# Substitutions in an antibody Fv against the flagellar protein FliS

Our target is the flagellar protein FliS from Caulobacterales: MTTTNARAFGAYAAARNLNQNPRDVLAAVHEELYRAIASAKSAHEAGALDQMCRHAARATQILMVLSTSLDFSSAGPDGAMLRRFYRSLLETITEASRRSIISPSYQKSLDLLQPFCKCLRGKE

We start from this antibody Fv, with each chain numbered sequentially: VH: QVHLQQSGAELMKPGASVKISCKASGYKDWFHPDEWVKQRPGHGLEWIGDIDMKFGYLNYNENFKGKATFTADSSSNTAYMQLSSLTSEDSAVYYCARDILDIFFYFDYWGQGTLVTVSA VL: DIVMTQSPSSLTVTAGEKVTMSCKSSQSLLFSFIGFYLLTWYQQIPGQPPKLLIYWGSFRASGVPDRFTGSGSGTDFTLTINSVQAEDLAVYYCQNPFYDGQTFGAGTKLELK

Structure prediction before any mutation:
């Protein structure tokens, strides 16, 4: 791991310094992603487009961090699937936020993130 | 809101070809392929393959190479599957389906099915 | 290819009974980085297209009644209907979604007495 990747693992390093489980940190990140997408959907439904844009930007920021900070190559086939998942979500939220109608893709994204949140916490 | 409308039933003779259409309406995510599935009467489901309308990528189940050919018209949101050299084994209901996030290959939306009957 | 084996091939039950059916895969369906299973269940009512029922082992699709429960791990998966209703008469298929060949189980047909 080079010093250039140190920022990408900052949340992981902070969790270790605080004796936090790395999976719990990752779960919290996915929960924040879930909340950002849910808030973007709700703001879009309410016609609050400035709020929708802020929440969508937060969601895409989290997705970009996940896409760049995780070592997908060391996870084998699971890593490739996970990279595709985050890339697909990023494209989906970006496209949904650009439309005047409420995309069904908001809810689909939330439905797919729910297993991530549950399983990273070890409750499934 | 998302709807997949397939073309109507076809009665065909052995050796002929048939082309089935699948038109998507409602909200559509162009980043996901249209999937095709075969179901013979009294049999289960068999994946035929898919086409990505936006990028033109094609994937065929090995058992259907040479039998099925996929095309698409992205301007009309319509995917097509052509079945060639029809035999009685090709008599089935054919479904188009979509995975809205092309990640885990489960199908959120299904067309109503197109019955193809091949008889001598 | 991953082989999906469903059992039994058919079930006959009385309305209100609890039903379980099995799906076994020839390889583990674990998405180990996150910890869920890439197994999907479909319901097909006669004369209708398949309908998504359970995704990723245990998660109900939108609009699916809570009497439907998916469970299992590794290679062994179960679909449970806690109190069968008349509208549950269907064939139930499990699906392996892995990229090198999507495969379906042969199905379990549910009938009422």
């Amino acid at each position: 791991m080079t010093t250039t990747n140190a920022r990408a693992f900052g949340a992981y390093a902070a969790a270790r310094n605080l004796n936090q489980n790395p999976r719990d940190v990752l779960a919290a990140v996915h929960e924040e992603l879930y909340r950002a997408i849910a808030s973007a959907k709700s703001a879009h439904e309410a016609g609050a487009l400035d709020q929708m844009c802020r929440h969508a930007a937060r969601a895409t920021q989290i997705l970009m961090v996940l896409s760049t900070s995780l070592d997908f190559s060391s996870a084998g086939p699971d890593g490739a699937m996970l990279r595709r998942f985050y890339r697909s979500l990023l494209e989906t939220i970006t496209e949904a936020s650009r439309r005047s109608i409420i995309s069904p893709s908001y809810q689909k994204s939330l439905d797919l993130l729910q297993p991530f949140c549950k399983c990273l916490r070890g409750k499934e | 809101q998302v709807h997949l409308q397939q073309s109507g039933a076809e009665l065909m003779k052995p050796g002929a070809s048939v082309k089935i259409s699948c038109k998507a309406s409602g909200y559509k995510d162009w980043f996901h392929p249209d999937e095709w599935v075969k179901q013979r009467p009294g049999h289960g489901l068999e994946w035929i393959g898919d086409i990505d309308m936006k990028f033109g990528y094609l994937n065929y189940n090995e058992n259907f190479k040479g039998k099925a050919t996929f095309t698409a018209d992205s301007s009309s949101n319509t995917a097509y599957m052509q079945l060639s050299s029809l035999t009685s084994e090709d008599s089935a209901v054919y479904y188009c389906a979509r995975d809205i996030l092309d990640i885990f290959f489960y199908f959120d939306y299904w067309g109503q099915g197109t019955l193809v009957t091949v008889s001598a | 290819d991953i082989v999906m084996t469903q059992s039994p091939s058919s079930l006959t039950v009385t309305a209100g009974e609890k039903v379980t059916m099995s799906c076994k895969s020839s390889q583990s369906l674990l998405f180990s980085f996150i910890g869920f299973y890439l197994l999907t269940w479909y319901q097909q009512i006669p004369g209708q297209p398949p309908k998504l029922l359970i995704y990723w082992g245990s998660f109900r699709a939108s609009g699916v009644p809570d009497r439907f429960t998916g469970s299992g791990s590794g290679t062994d998966f179960t679909l449970t209907i806690n109190s069968v209703q008349a509208e549950d008469l269907a064939v139930y298929y499990c699906q392996n979604p892995f990229y090198d060949g999507q495969t379906f189980g042969a199905g379990t047909k549910l009938e009422l007495k």

All the structures and binding effects here are computed, not measured, and they may be mistaken.

## Heavy Leu101 to Phe and heavy Asp108 to Glu

Our first mutant is predicted to bind about as tightly as the parent sequence. Heavy Leu101, in CDR-H3, rests against target Thr92, Lys108 and Leu112, and the larger ring also reaches Ser88 and Leu89. Heavy Glu108 preserves the salt bridge to target Lys108. Some packing is lost elsewhere, perhaps offsetting the gain, and we keep the starting design.

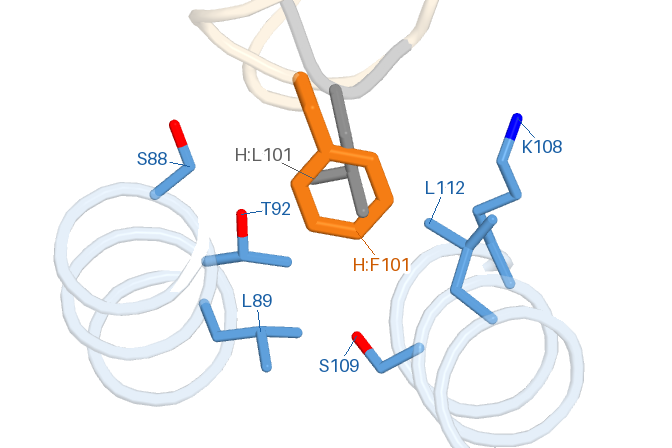
Heavy Leu101 to Phe, with the old side chain gray, the new one orange, and target residues including Ser88, Leu89 and Thr92 blue. In every panel, a dashed line is a polar contact in that particular model; the text counts only contacts that most of the models share.

## Heavy Tyr109 to Leu and light Ser32 to Glu

According to the prediction, these substitutions make the binder no better or worse at holding the target. Heavy Tyr109 only grazes target Pro104, so leucine has little to lose. In CDR-L1, light Glu32 gives up serine's side-chain hydrogen bond to target Asp78 but retains the backbone one, which may be enough. Neither substitution is kept.

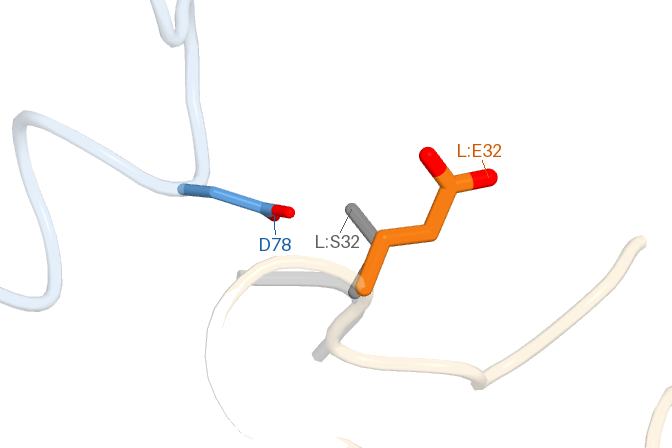
Light Ser32 to Glu beside target Asp78.

## Heavy Phe105 to Glu and light Gly35 to Leu

For this mutant, we'd expect much weaker binding than for the parent sequence. Heavy Phe105 has no steady target contact, light Gly35 just brushes target Cys119, and the mutant cannot be placed reliably, so contacts don't explain the drop. Either substitution might disturb the shape of its loop. We discard both.

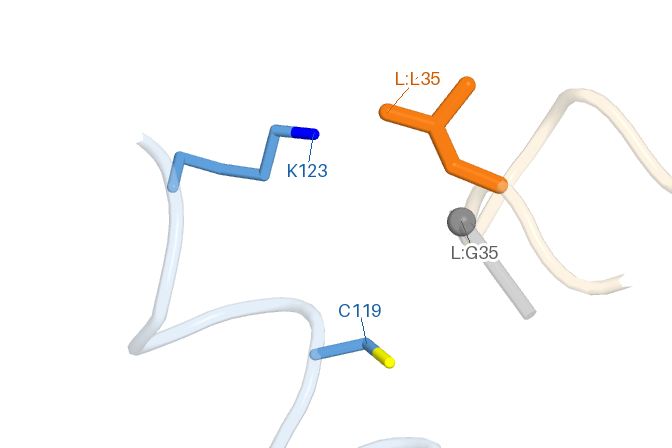
Light Gly35 to Leu near target Cys119 and Lys123.

## Heavy Lys28 to Arg and light Tyr55 to Arg

At a glance, this pair seems to hurt predicted binding badly. Heavy Lys28 has no regular partner on the target, whereas light Tyr55, in the framework, lies against target Asp111 and hydrogen-bonds to its backbone. Losing that ring is the likelier cause, although there is no trustworthy pose to check. The parent sequence stays.

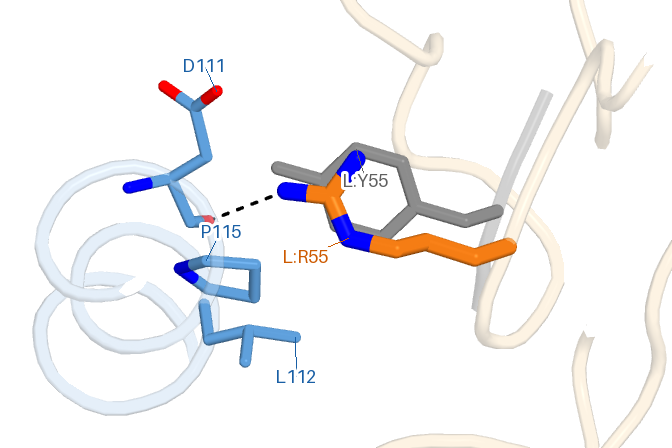
Light Tyr55 to Arg with target Asp111, Leu112 and Pro115.

## Heavy Leu101 to Gln, light Tyr55 to Gly and light Phe59 to Tyr

Modelled binding after these substitutions is, tentatively, much reduced, and we leave them behind. Glutamine puts a polar amide where leucine meets target Thr92, Lys108 and Leu112. Glycine removes the side chain that holds target Asp111, and tyrosine adds a hydroxyl near target Pro115 and Lys118. With no convincing complex, we can't divide the blame.

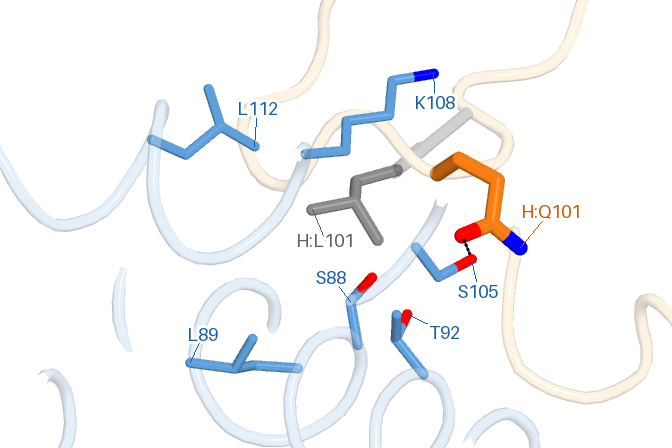
Heavy Leu101 to Gln among target Thr92, Lys108 and Leu112.

## Heavy Tyr27 to Glu and heavy Asp108 to Thr

Notice that this pair is expected to weaken the complex greatly. In the parent sequence, heavy Tyr27 covers target Ser103 and Pro104 and hydrogen-bonds to the serine, while heavy Asp108 pairs with target Lys108. Removing a ring and a salt bridge together may be why no dependable pose emerges. We keep neither.

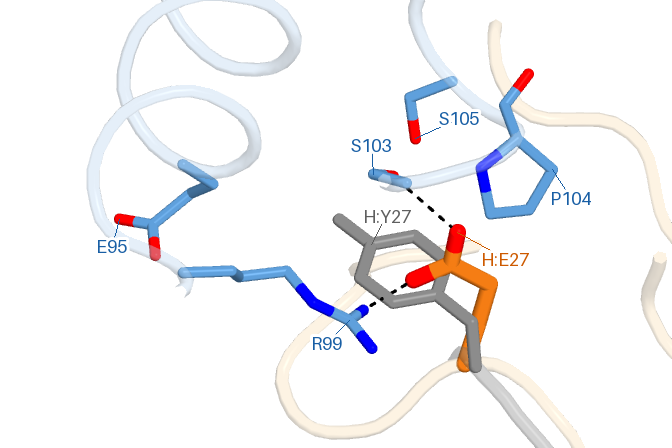
Heavy Tyr27 to Glu near target Ser103 and Pro104.

## Heavy Leu101 to Ser, heavy Tyr106 to Glu and heavy Asp108 to Glu

This CDR-H3 mutant is predicted to be far looser than the parent sequence, and we drop it. Its position on the target is uncertain. Heavy Glu108 is tolerated in our first mutant, so suspicion falls on the other substitutions, which put polar groups where leucine and tyrosine cover target Lys108 and the hydrophobic Leu112.

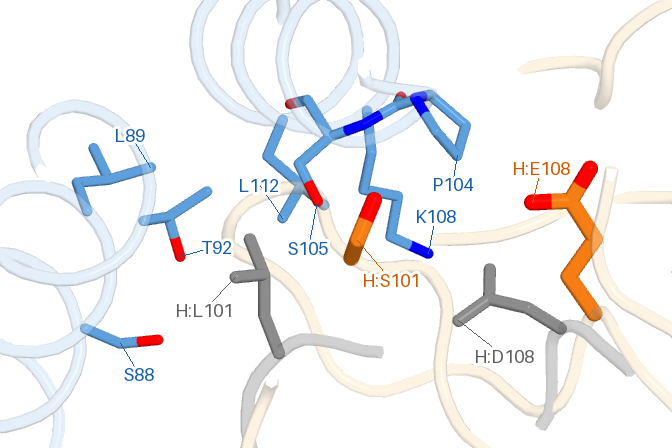
Heavy Leu101 to Ser and Asp108 to Glu, laid onto the earlier design's pose, with target Thr92, Lys108 and Leu112.

## Heavy Ile103 to Phe and light Ile34 to Val

The prediction says these substitutions make the binder better at holding the target. Heavy Phe103 stays on target Arg84 and Phe85 and trades Ser88 for Met81, a plausible partner for an aromatic ring. Light Val34 keeps target Phe116 and a backbone hydrogen bond to Arg23, but no longer reaches Leu120. We can't credit either alone; both enter the parent sequence.

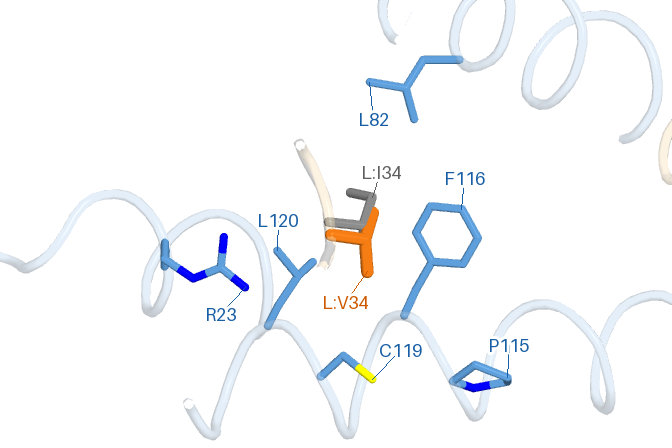
Light Ile34 to Val with target Arg23, Phe116 and Leu120.

## Heavy Lys28 to Asp and heavy Leu101 to Phe

Here we'd expect stronger binding than the parent sequence offers. Reversing the charge at heavy position 28 creates a salt bridge with target Arg99. Heavy Phe101 keeps leucine's contacts and adds target Phe85, Ser88 and Leu89. The same ring brings no net gain in our first mutant, so the benefit may depend on the aspartate or the changed background. Both are carried forward.

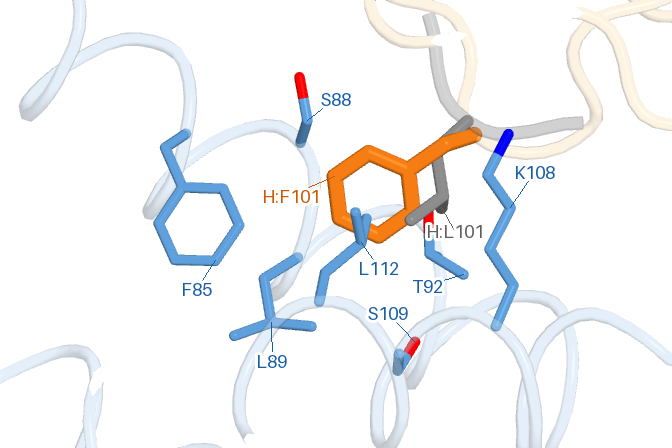
Heavy Leu101 to Phe among target Phe85, Ser88, Leu89 and Leu112.

## Heavy Asp28 to Asn and heavy Tyr106 to Asn

On a quick look, the computed effect seems neutral. Heavy Asn28 loses the bridge to target Arg99, and heavy Asn106 lets go of target Lys108 and scarcely reaches Leu112. A new hydrogen bond from light Tyr99 to target Asp78 may compensate, but neither the bridge nor the ring looks indispensable. The parent sequence stands.

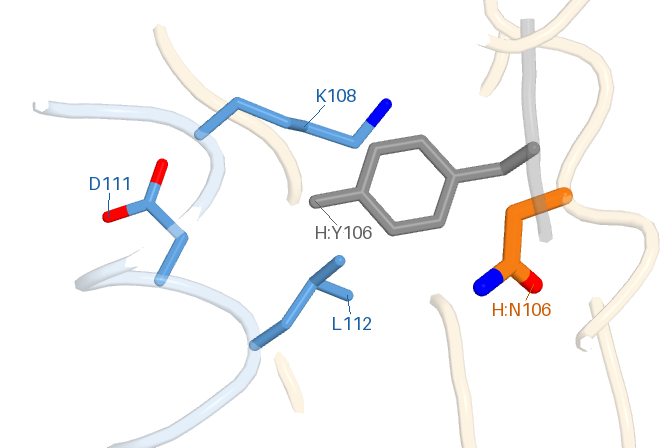
Heavy Tyr106 to Asn with target Lys108, Asp111 and Leu112.

## Heavy Tyr27 to Met, heavy Asp29 to Trp and light Phe36 to Tyr

Predicted binding is tentatively reduced, so we pass on this mutant. Heavy Met27 exchanges target Ile101 for Ser103 and Pro104, and heavy Trp29 touches that proline at the cost of a salt bridge to target Arg99. Light Tyr36 swaps target Phe116 for Cys119, while its loop loses backbone hydrogen bonds to target Arg23. The new packing apparently fails to repay those losses.

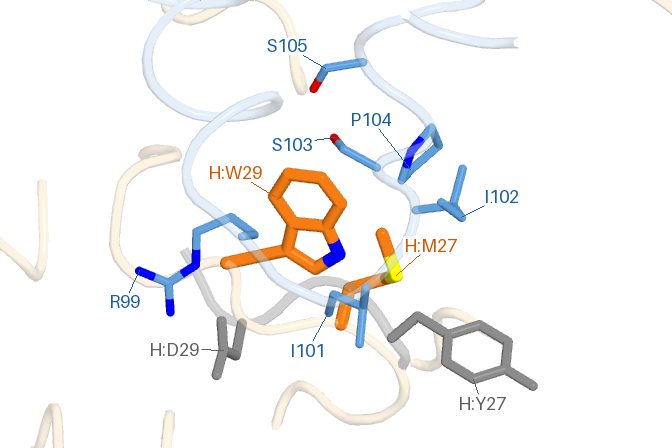
Heavy Tyr27 to Met and Asp29 to Trp near target Arg99, Ile101, Ser103 and Pro104.

## Heavy Ile100 to Tyr and light Phe59 to Val

These substitutions are expected to weaken the complex severely, and neither is kept. Heavy Ile100 sits against target Pro104 and Lys108, where tyrosine may be too bulky. Light Phe59 spans target Pro115 and Lys118, where valine may be too short. Without a credible pose, both ideas remain guesses.

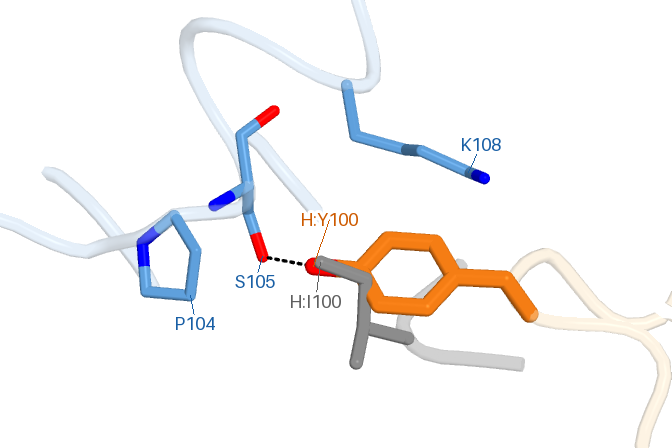
Heavy Ile100 to Tyr beside target Pro104, Ser105 and Lys108.

## Heavy Asp29 to Thr and light Ser32 to Asp

In modelled affinity, this mutant is likely on par with the parent sequence, which we retain. Heavy Thr29 gives up the salt bridge to target Arg99, suggesting that this bridge is dispensable. Light Asp32, like glutamate before it, holds target Asp78 only through a backbone hydrogen bond, so serine's hydroxyl again seems to matter little.

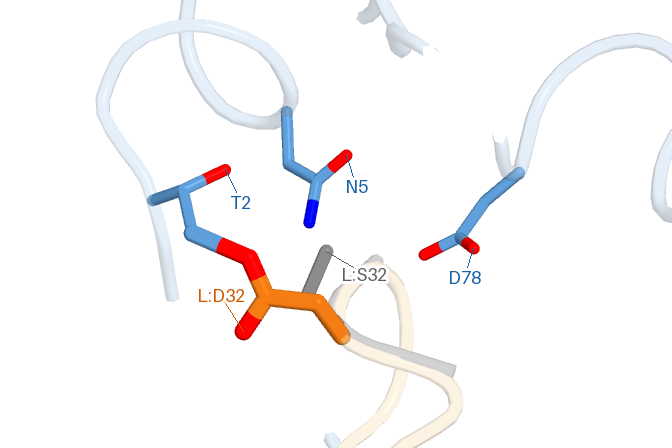
Light Ser32 to Asp with target Thr2, Asn5 and Asp78.

## Heavy Trp30 to Arg and light Phe33 to Ile

By the prediction, this pair leaves the binder's hold about the same. Heavy Arg30 keeps target Glu95 but loses Arg99 and Ser105. Light Ile33 leaves target Asn5, Phe9, Leu26 and Leu70 for Ala75 and Asp78, while retaining Leu82 and the backbone bond to Arg23. A smaller hydrophobic residue seems workable there, but we adopt neither substitution.

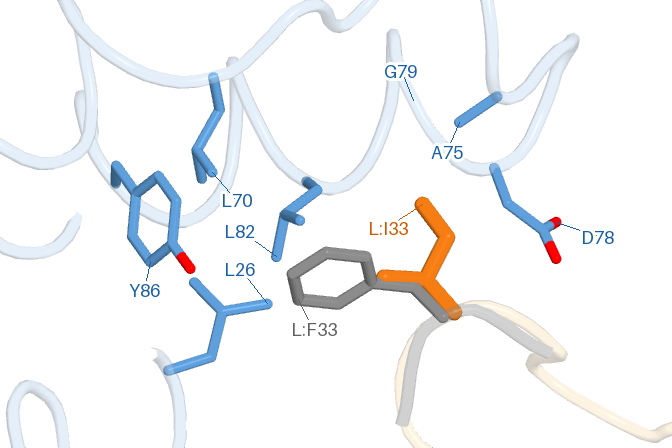
Light Phe33 to Ile among target Leu26, Leu70, Ala75 and Leu82.

## Heavy Tyr57 to Glu, light Phe33 to Leu and light Phe98 to Arg

For this mutant, we'd expect tighter binding than for the parent sequence. In CDR-L3, light Arg98 replaces packing against target Met81 with a salt bridge to Asp78. Light Leu33 settles on target Ala75, Asp78 and Leu82, much as isoleucine does. Heavy position 57, previously without a steady contact, just skims target Arg84.

The whole pose also shifts. Heavy Lys54 now pairs with target Glu91 and heavy Phe55 meets target Arg87, while the bridges from heavy Asp28 to target Arg99 and heavy Asp99 to target Lys108 disappear. The new charge pairs may explain the gain, though no substitution is isolated. All three join the parent sequence.

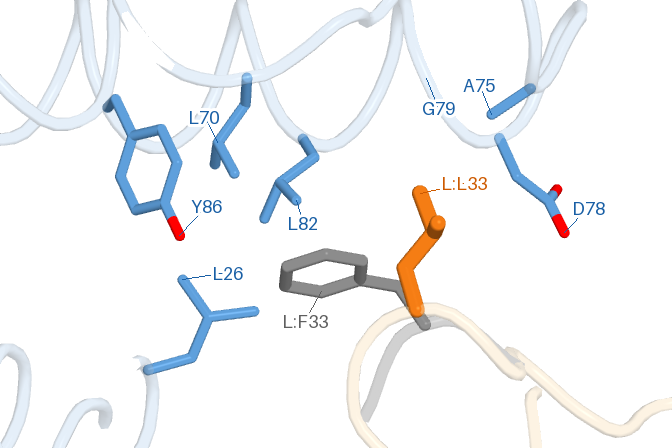
Light Phe33 to Leu with target Ala75, Asp78 and Leu82.

## Heavy Trp30 to Thr and light Phe36 to Ile

In brief, this pair seems to hurt computed binding. Heavy Trp30 now leans on target Thr92, a contact threonine doesn't maintain. Light Ile36 touches target Cys119 instead of Phe116, and light Val34 loses target Leu120. One or both rings may supply useful reach, and we leave them in place.

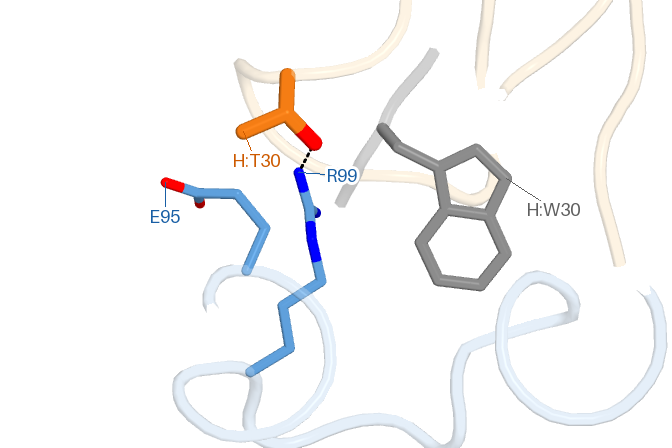
Heavy Trp30 to Thr, with the old binder laid onto the new pose, near target Glu95 and Arg99.

## Heavy Phe103 to Lys and light Leu30 to Val

Note that these substitutions are expected to leave the strength of the complex about unchanged. Heavy Phe103 nestles against target Met81, Leu82 and Phe85, yet lysine makes no lasting contact. Light position 30 hardly meets target Asp78 either way. The contacts don't explain why losing the ring costs so little. We keep the parent sequence.

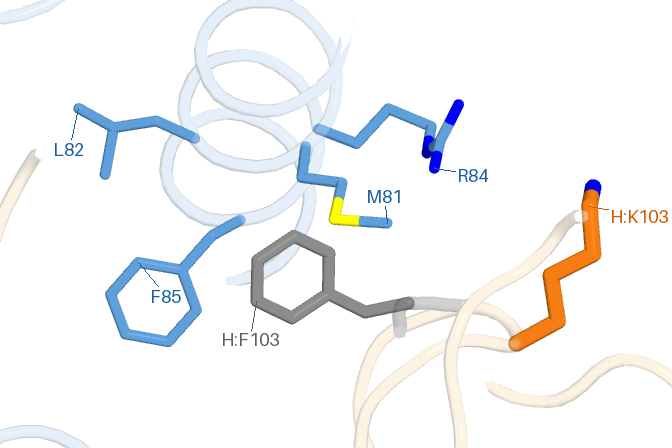
Heavy Phe103 to Lys beside target Met81, Leu82, Arg84 and Phe85.

## The substitutions together

Our best design carries heavy Lys28 to Asp, Tyr57 to Glu, Leu101 to Phe and Ile103 to Phe, with light Phe33 to Leu, Ile34 to Val and Phe98 to Arg. It is predicted to bind far better than the starting design, with moderate confidence in its interface.

Here is its sequence: VH: QVHLQQSGAELMKPGASVKISCKASGYDDWFHPDEWVKQRPGHGLEWIGDIDMKFGELNYNENFKGKATFTADSSSNTAYMQLSSLTSEDSAVYYCARDIFDFFFYFDYWGQGTLVTVSA VL: DIVMTQSPSSLTVTAGEKVTMSCKSSQSLLFSLVGFYLLTWYQQIPGQPPKLLIYWGSFRASGVPDRFTGSGSGTDFTLTINSVQAEDLAVYYCQNPRYDGQTFGAGTKLELK

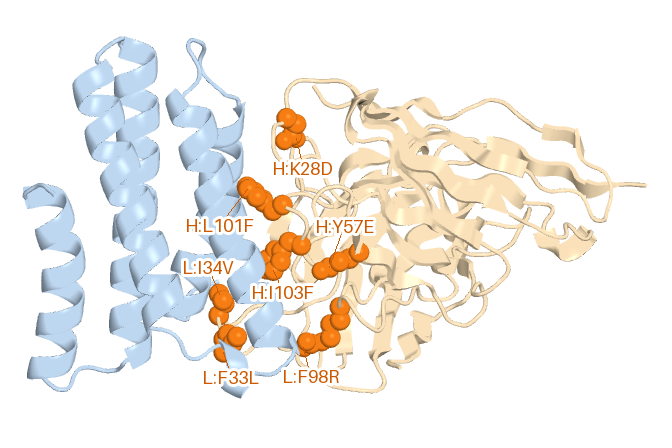
The whole final complex, with the target pale blue, the binder pale orange, and side chains that differ from the start as orange spheres.

So what does FliS want from a binder? Since the substitutions come in groups, our reading of any single position is an inference. The predictions favor hydrophobic cover for the target's helices. Heavy Phe101 lies on target Ser88, Thr92 and Leu112, while light Val34, Phe36, Trp56 and Phe59 gather around target Pro115 and Phe116. Heavy Phe103 and Phe104 and light Leu33 and Leu38 cover the patch around target Met81 and Leu82, although the ring at heavy 103 appears replaceable.

Around that core, the predictions favor complementary charges: light Arg98 for target Asp78, heavy Lys54 for target Glu91, and heavy Asp28, Asp29 and Asp102 for target Lys108, Arg99 and Arg87, respectively. Individual bridges can be expendable. The light chain's CDR-L1 adds backbone hydrogen bonds to target Arg23.

They disfavor mutants that make heavy 101 polar, put a bulky ring at heavy 100, or replace heavy Tyr27 or light Phe36, Tyr55 or Phe59. They also disfavor changing heavy Phe105 and light Gly35 together, which suggests that residues with almost no target contact can still matter to the interface.